Exploring a nanobody interface with an ERCC4 domain

The target is the ERCC4 domain-containing protein from Staphylothermus marinus: MGFCDYIVSVDEYFVGVERKTPSDFANSVIDNRVFNQAYMLSIIFPRSYILIEGFMFEAQAFSNFPRRAYIGALVSLSLKTAPHGQRGSVSIISVETKSDVITFLELLNKQLEEKDFTNL

The starting nanobody, numbered sequentially along its chain rather than by an antibody scheme, is: EVQLVESGGGQVETGGSLRLSCQASGSTSSILVLAWFRQRPGKEREFVATIITSDDTTTYGSSVKGRFTISRDNAKSTVYLQMNSLKPEDTAVYYCYARLNIRASWGQGTQVTVSS

Predicted structure:
């Protein structure tokens, strides 16, 4: 389904959210998919997230993806997705559980409704 | 603020062609990206094509690459989607989309129906 899992929309604000498990993240680093996804998110949305649901050790345990490589991918993505020029922001955030993903989406929607990002 | 109005939708037979247009008005010089999305029956809205206003770089969804072409006429503040070799699975409401720095706008959508 397109290139992101959720769209949070309030008025003219649109935020894209791509959810991944740590193993999905690791696999998408290996095949370069996550970098292409991040680029497209940065083009389409003024603000977007890659939301990792789970713990880093899961990538090692289930995908044989070393901790150093995992951290390296996070650093690389954050450097390459910082907002500049015409590209929107792509933030990488980790939460622990499916319930946390739901809470993230609810709070994102609430803060967009309240315009809680325009006063900084 | 940017307003977007699509036109050019309609009915066409499999293998046919249509050209969609989207007229932008308002703060059109602030538009950084123009795009087309579509929503097929029973499906969520999906990406079709983008064009970056600074250098006209284009990107396409995998299901339309090679068949659809996005282009624009800056003087007319208009973005186009040329749709060739249409298939029944291209039946959808097509939406024009404009992204600014922190805001974005959608058009109302235009129906494309591809009959077999």
């Amino acid at each position: 389904m397109g290139f992101c899992d959720y769209i949070v929309s309030v008025d003219e604000y649109f935020v894209g959210v791509e959810r991944k498990t740590p193993s999905d993240f690791a696999n998408s680093v290996i095949d370069n998919r996550v970098f292409n996804q991040a680029y497209m998110l940065s083009i389409i949305f003024p603000r977007s997230y890659i939301l990792i649901e789970g713990f880093m050790f899961e990538a090692q345990a289930f995908s044989n993806f070393p901790r150093r490589a995992y951290i390296g991918a996070l650093v690389s993505l954050s450097l390459k997705t910082a907002p500049h020029g015409q590209r929107g922001s792509v933030s990488i955030i980790s939460v622990e559980t499916k319930s946390d993903v739901i809470t993230f989406l609810e709070l994102l929607n609430k803060q967009l409704e309240e315009k809680d990002f325009t006063n900084l | 603020e940017v307003q977007l109005v699509e036109s050019g939708g309609g009915q066409v037979e499999t293998g046919g062609s249509l050209r969609l247009s989207c007229q932008a008005s308002g703060s059109t010089s602030s538009i950084l990206v123009l795009a087309w999305f579509r929503q097929r029956p029973g499906k969520e809205r999906e990406f079709v094509a983008t064009i970056i206003t600074s250098d006209d770089t284009t990107t396409y969804g995998s299901s339309v690459k090679g068949r659809f072409t996005i282009s624009r006429d800056n003087a007319k503040s208009t973005v186009y989607l040329q749709m060739n070799s249409l298939k029944p699975e291209d039946t959808a409401v097509y939406y024009c989309y404009a992204r600014l720095n922190i805001r974005a706008s959608w058009g109302q959508g235009t129906q494309v129906t591809v009959s077999s």

All structures and effects on binding here are computed predictions, not measurements.

What happens if we make I52T/L100F in the nanobody? The candidate ranks about level with the starting design, which we keep. Binder I52, in CDR2, rests against target I43, and the smaller threonine only grazes it. In CDR3, position 100 hardly reaches target P46 as either leucine or phenylalanine, so the ring finds little new surface.

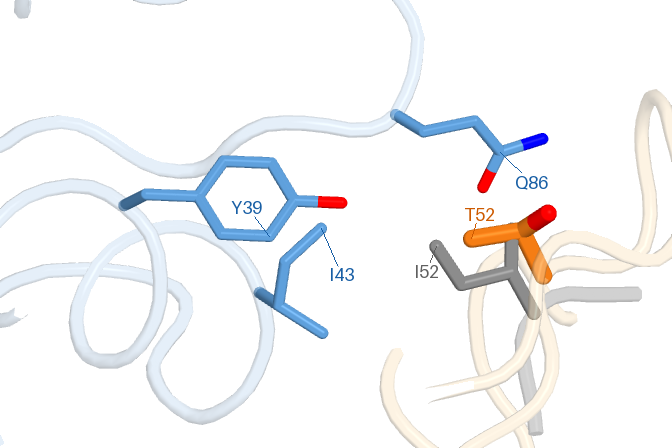
I52T near target Y39, I43 and Q86, with the old side chain gray, the new one orange and target residues blue. The close-ups each come from a single predicted structure, whose polar contacts are dashed; the description keeps to bonds found in a majority of the models.

How does V33R/R103H fare? It ranks far lower, and no reliable binding arrangement emerges. Beforehand, V33 in CDR1 touches target I43, while R103 in CDR3 forms a salt bridge with target E12 and a hydrogen bond with Y13. A long, charged arginine may fit poorly against I43, and a mostly neutral histidine would likely give up the salt bridge. Either could be responsible.

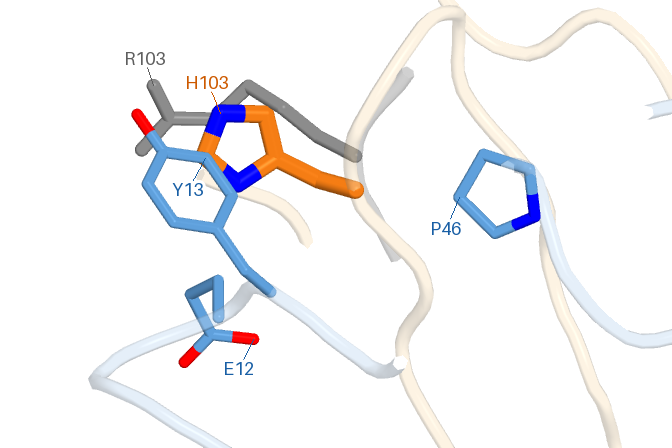
R103H beside target E12, Y13 and P46.

What about I52V/T59L, both in CDR2? The ranking is essentially unchanged, so the starting design stays. Valine at 52 loosens the contact with target I43, while leucine at 59 keeps threonine's contact with target M40 and reaches Y39 too. Elsewhere, binder R99 stops packing against target I44. The gains and losses may simply cancel.

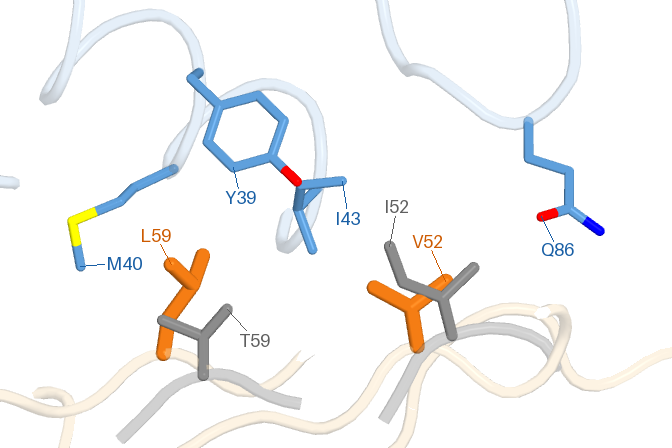
T59L and I52V with target Y39, M40, I43 and Q86.

Does R103K alone make a difference? It ranks about the same and is not adopted. Lysine preserves the positive charge, the salt bridge to target E12 and the packing against E12 and Y13, but drops the hydrogen bond to Y13. That bond therefore seems to contribute little.

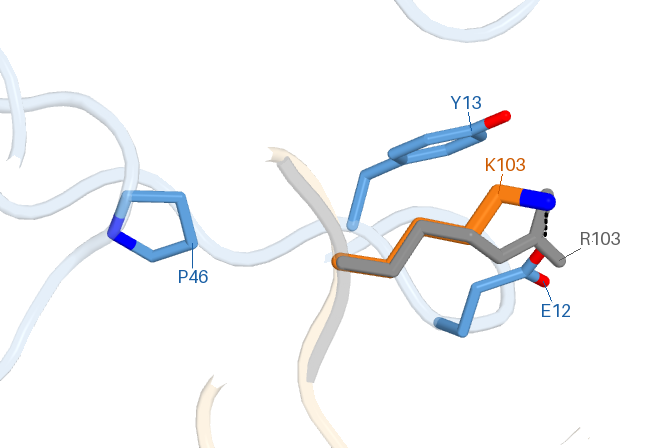
R103K next to target E12, Y13 and P46.

Where does V33T/I102L land? It ranks higher and becomes the best design so far. Threonine is about the size of valine but carries a hydroxyl, so binder position 33 still lies against target I43 and now also hydrogen-bonds to its backbone. Binder R99 loses its own bond to that backbone. In CDR3, position 102 only brushes target Y13 and P46, before and after. The threonine offers the more visible explanation, although this pair cannot separate the two effects.

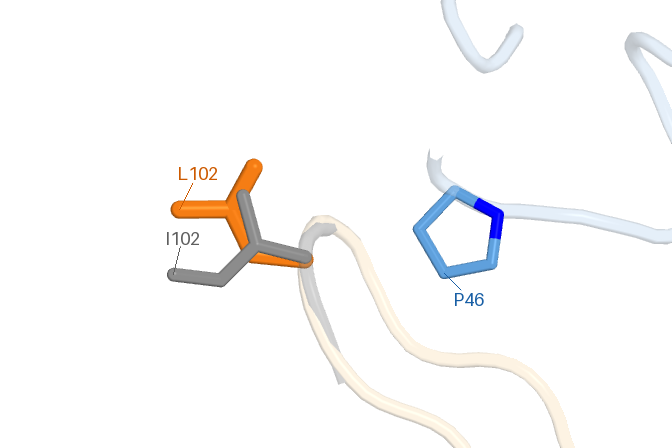
I102L alongside target P46.

With those mutations in place, what does N101Q do? This candidate ranks higher, and we carry it forward. In CDR3, asparagine only skims target P46, whereas glutamine, one methylene longer, also comes lightly against G85, Q86 and R87. Nearby, binder R99 regains its hydrogen bond to the backbone of target I43 and packs against that residue, while losing a bond to the backbone of target S42. The benefit belongs to this one mutation, but it may act partly by repositioning the loop.

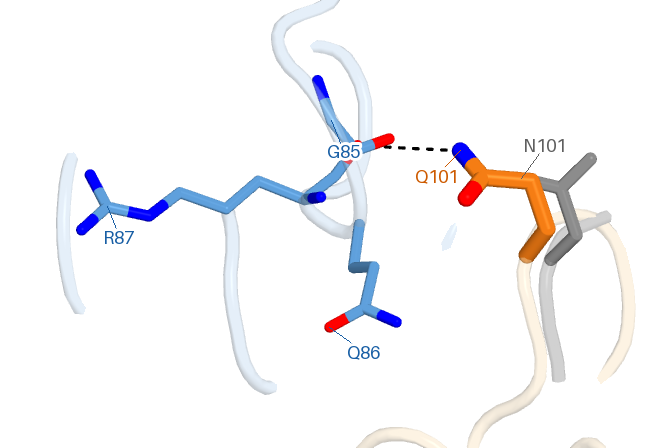
N101Q with target G85, Q86 and R87.

What would you expect from Y97W/R103I, both in CDR3? It ranks far higher and takes over as the best design so far. Tyrosine at 97 packs against target I44 and hydrogen-bonds to its backbone. Tryptophan does both, and its larger ring system also reaches target F14 and F45. Isoleucine at 103 gives up the salt bridge to target E12 but lies against E12 and Y13. Fuller coverage of a hydrophobic patch is a plausible reason for the gain, though both mutations may contribute.

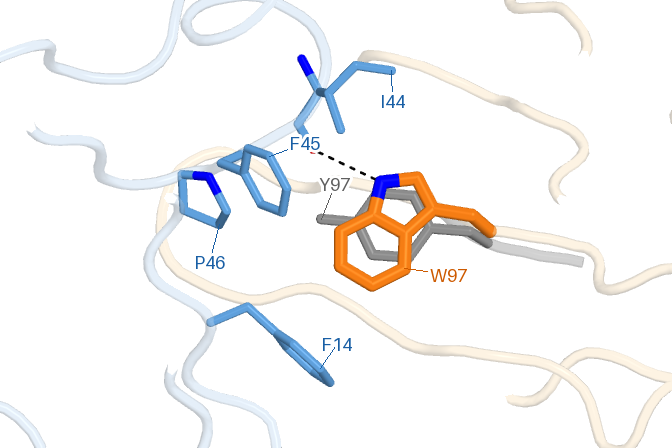
Y97W among target F14, I44, F45 and P46.

How does S54T/W97K compare? It falls far lower in the ranking, with no dependable placement on the target. Binder S54, in CDR2, has only a glancing contact with target Q86, so suspicion falls mainly on position 97. Lysine would replace a broad aromatic surface with a flexible, charged chain among the nonpolar target residues F14, I44 and F45.

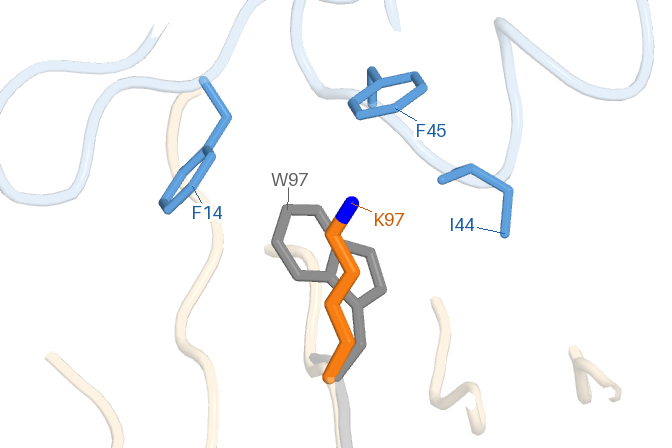
W97K laid onto the earlier design's pose, with target F14, I44 and F45.

What follows from R99M/A104Y in CDR3? The candidate ranks far lower, and its bound structure is uncertain. Binder R99 hydrogen-bonds to the backbones of target I43 and Q86 and lies along I43 through P46. Methionine's side chain cannot donate such bonds. Binder A104 pairs backbone to backbone with target E12 and sits against F14 and P46, where tyrosine may be too bulky. Either change could disrupt the fit.

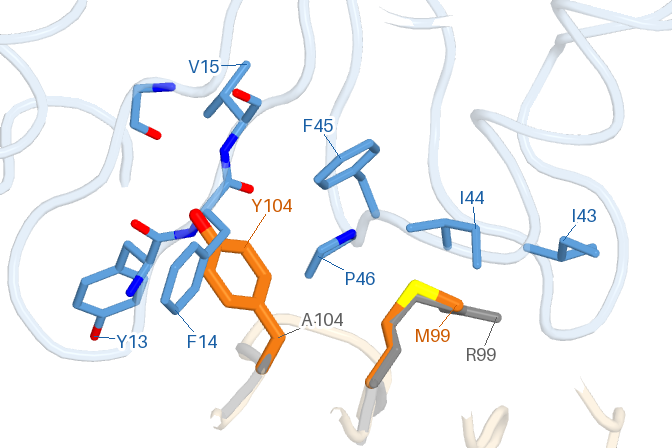
R99M and A104Y laid onto the earlier design's pose, with target V8, Y13, F14, V15, I43, I44, F45 and P46.

And if we make I52F/I103R? It ranks far lower, without a trustworthy model of the complex. Phenylalanine may crowd target I43, which binder I52 already touches. Arginine replaces the isoleucine lying against target E12 and Y13, but earlier designs dock with arginine there. That points toward the phenylalanine, without proving it.

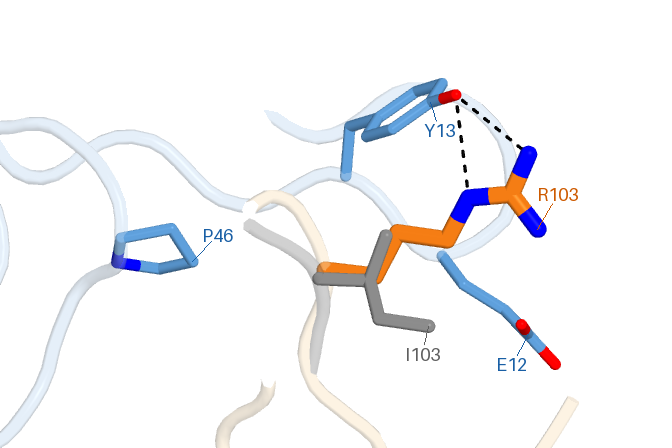
I103R near target E12, Y13 and P46.

What is the effect of D56G/W97Y? This pair ranks far lower. Position 56, in CDR2, makes no consistent target contact as either residue. Tyrosine at 97 retains the packing and backbone hydrogen bond with target I44 but no longer covers F14 and F45. This supports the idea that tryptophan's extra reach matters, although glycine could also make CDR2 more flexible.

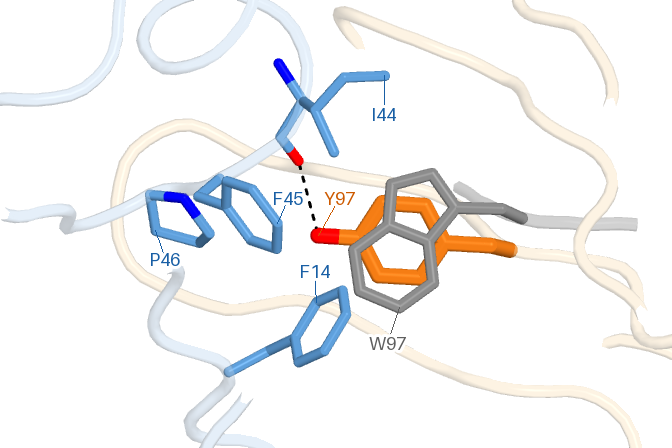
W97Y with target F14, I44, F45 and P46.

Where would you place W97M/R99I? It ranks far lower, and no convincing docked arrangement is found. Both new side chains are hydrophobic, like much of this target surface, but neither can replace the hydrogen bonds that binder W97 and R99 make to the target backbone at I44, I43 and Q86. Nonpolar character alone appears insufficient, and shape and hydrogen bonding probably count too.

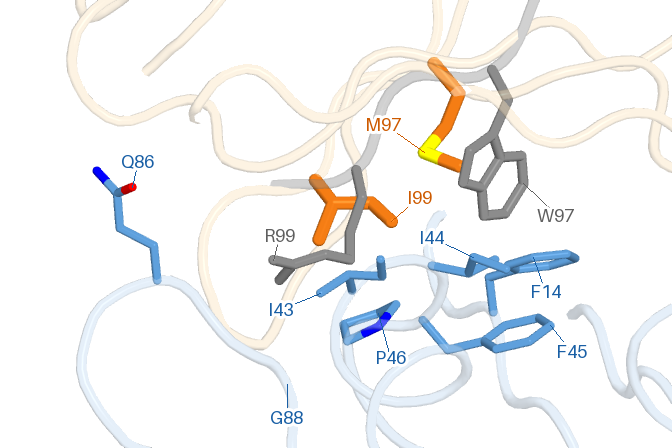
R99I and W97M amid target F14, I43, I44, F45, P46, Q86 and G88.

What does A104M do on its own? It sends the candidate far lower in the ranking and leaves its position on the target unresolved. Alanine's methyl group fits against target F14 and P46 while its backbone bonds to that of E12. So close an approach probably leaves no room for methionine, which would also fit the result for the pair containing A104Y.

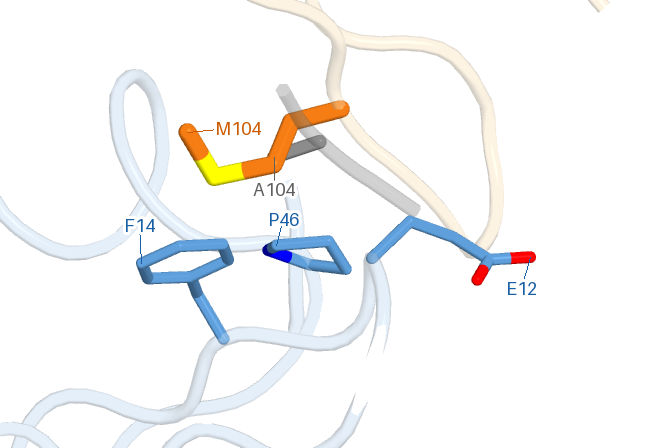
A104M beside target E12, F14 and P46.

How about T50H/I103H? The result ranks far lower, with no reliable complex to inspect. Binder T50, in CDR2, rests on target I44, and binder I103 on target E12 and Y13. A rigid, polar ring might fit poorly at either site. Both candidates with histidine at 103 fare badly, but each has a second mutation, so the cause remains open.

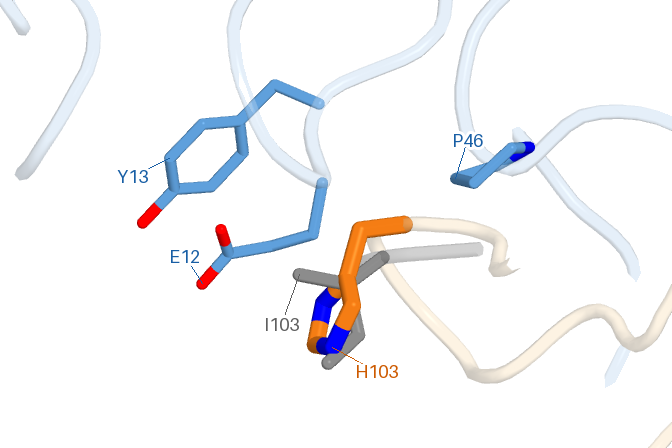
I103H laid onto the earlier design's pose, with target E12, Y13 and P46.

What comes of Q101Y/I103L? It ranks lower. In the best design so far, binder Q101 hydrogen-bonds to the backbone of target R87. Tyrosine loses that bond and merely brushes target P46 and G85. Leucine at 103 keeps the packing against target E12 and Y13, so the missing bond is the clearer suspect, though leucine's different branching could matter.

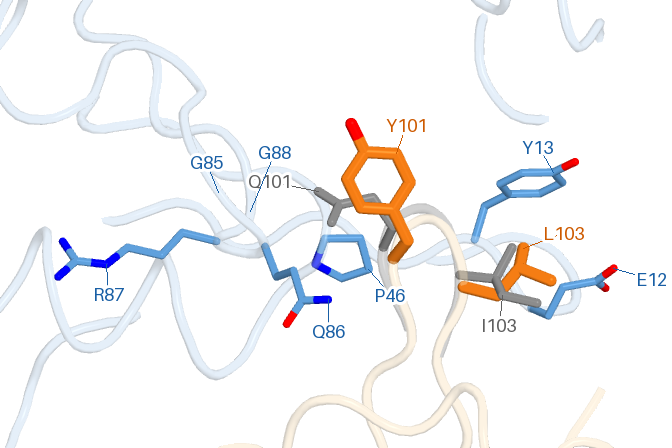
I103L and Q101Y with target E12, Y13, P46, G85, Q86, R87 and G88.

How does S54Y/W97F turn out? It ranks lower than the best design so far. Tyrosine at 54 makes fuller contact with target Q86 than serine does. Phenylalanine at 97 still meets target F14 and I44, but loses F45 and, having no donor in its ring, the hydrogen bond to the I44 backbone. Those losses plausibly outweigh the added packing.

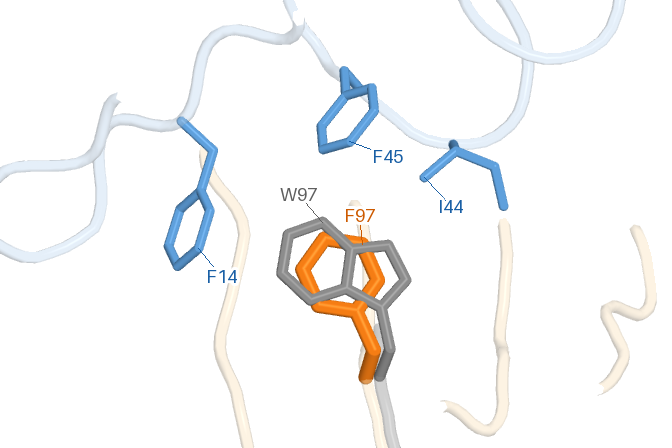
W97F against target F14, I44 and F45.

What happens with Q101T/I103N? The candidate ranks lower and is set aside. The shorter threonine loses the bond to the backbone of target R87 and only grazes P46. Asparagine still touches target E12 and Y13, though with a more polar surface than isoleucine. Elsewhere, binder F47 loses contact with target I44, and binder A104 with target P46, suggesting a small shift across the interface.

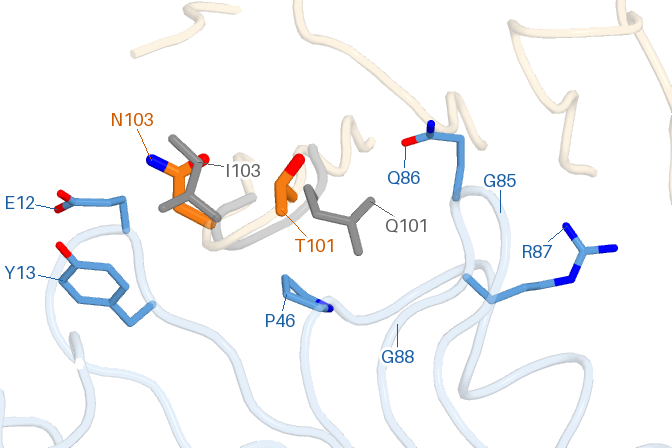
I103N and Q101T near target E12, Y13, P46, G85, Q86, R87 and G88.

The best design overall carries V33T/Y97W/N101Q/I102L/R103I. It ranks far higher than the start, and its interface is predicted with confidence. Its sequence is: EVQLVESGGGQVETGGSLRLSCQASGSTSSILTLAWFRQRPGKEREFVATIITSDDTTTYGSSVKGRFTISRDNAKSTVYLQMNSLKPEDTAVYYCWARLQLIASWGQGTQVTVSS

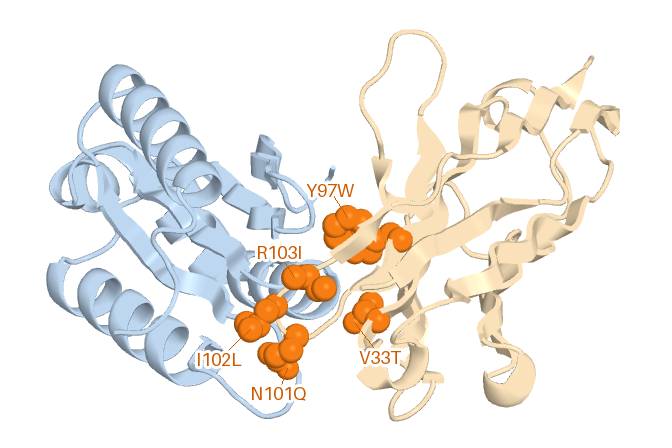
The whole final complex, with the target pale blue, the binder pale orange and the side chains that differ from the start as orange spheres.

So what does this target want from a binder? The predictions favor covering the hydrophobic patch at target F14, I43, I44, F45 and P46 while hydrogen-bonding to the exposed backbone in and around it. CDR3 does much of this work. At binder position 97 they favor tryptophan, which combines a broad ring with a hydrogen-bond donor. They also favor keeping arginine at 99 to reach the backbones of target I43 and Q86, glutamine at 101 to reach that of target R87, and a small alanine at 104, where the two backbones meet.

Around this core, the favored design has threonine at binder position 33 to pack and bond with target I43, and isoleucine at 103, where a salt bridge appears dispensable. Binder L102 makes a backbone hydrogen bond with target R47. These three were each introduced with another mutation, so their individual value is less certain. Binder L32, T50, I52 and T59, with framework residues F37, F47 and W106, supply the surrounding packing.

The predictions argue most directly against bulk at binder position 104. On the evidence of paired mutations, they also disfavor smaller or charged residues at 97, nonpolar replacements at 99, tyrosine or threonine at 101, and larger side chains at 33, 50 and 52, which already sit against the target.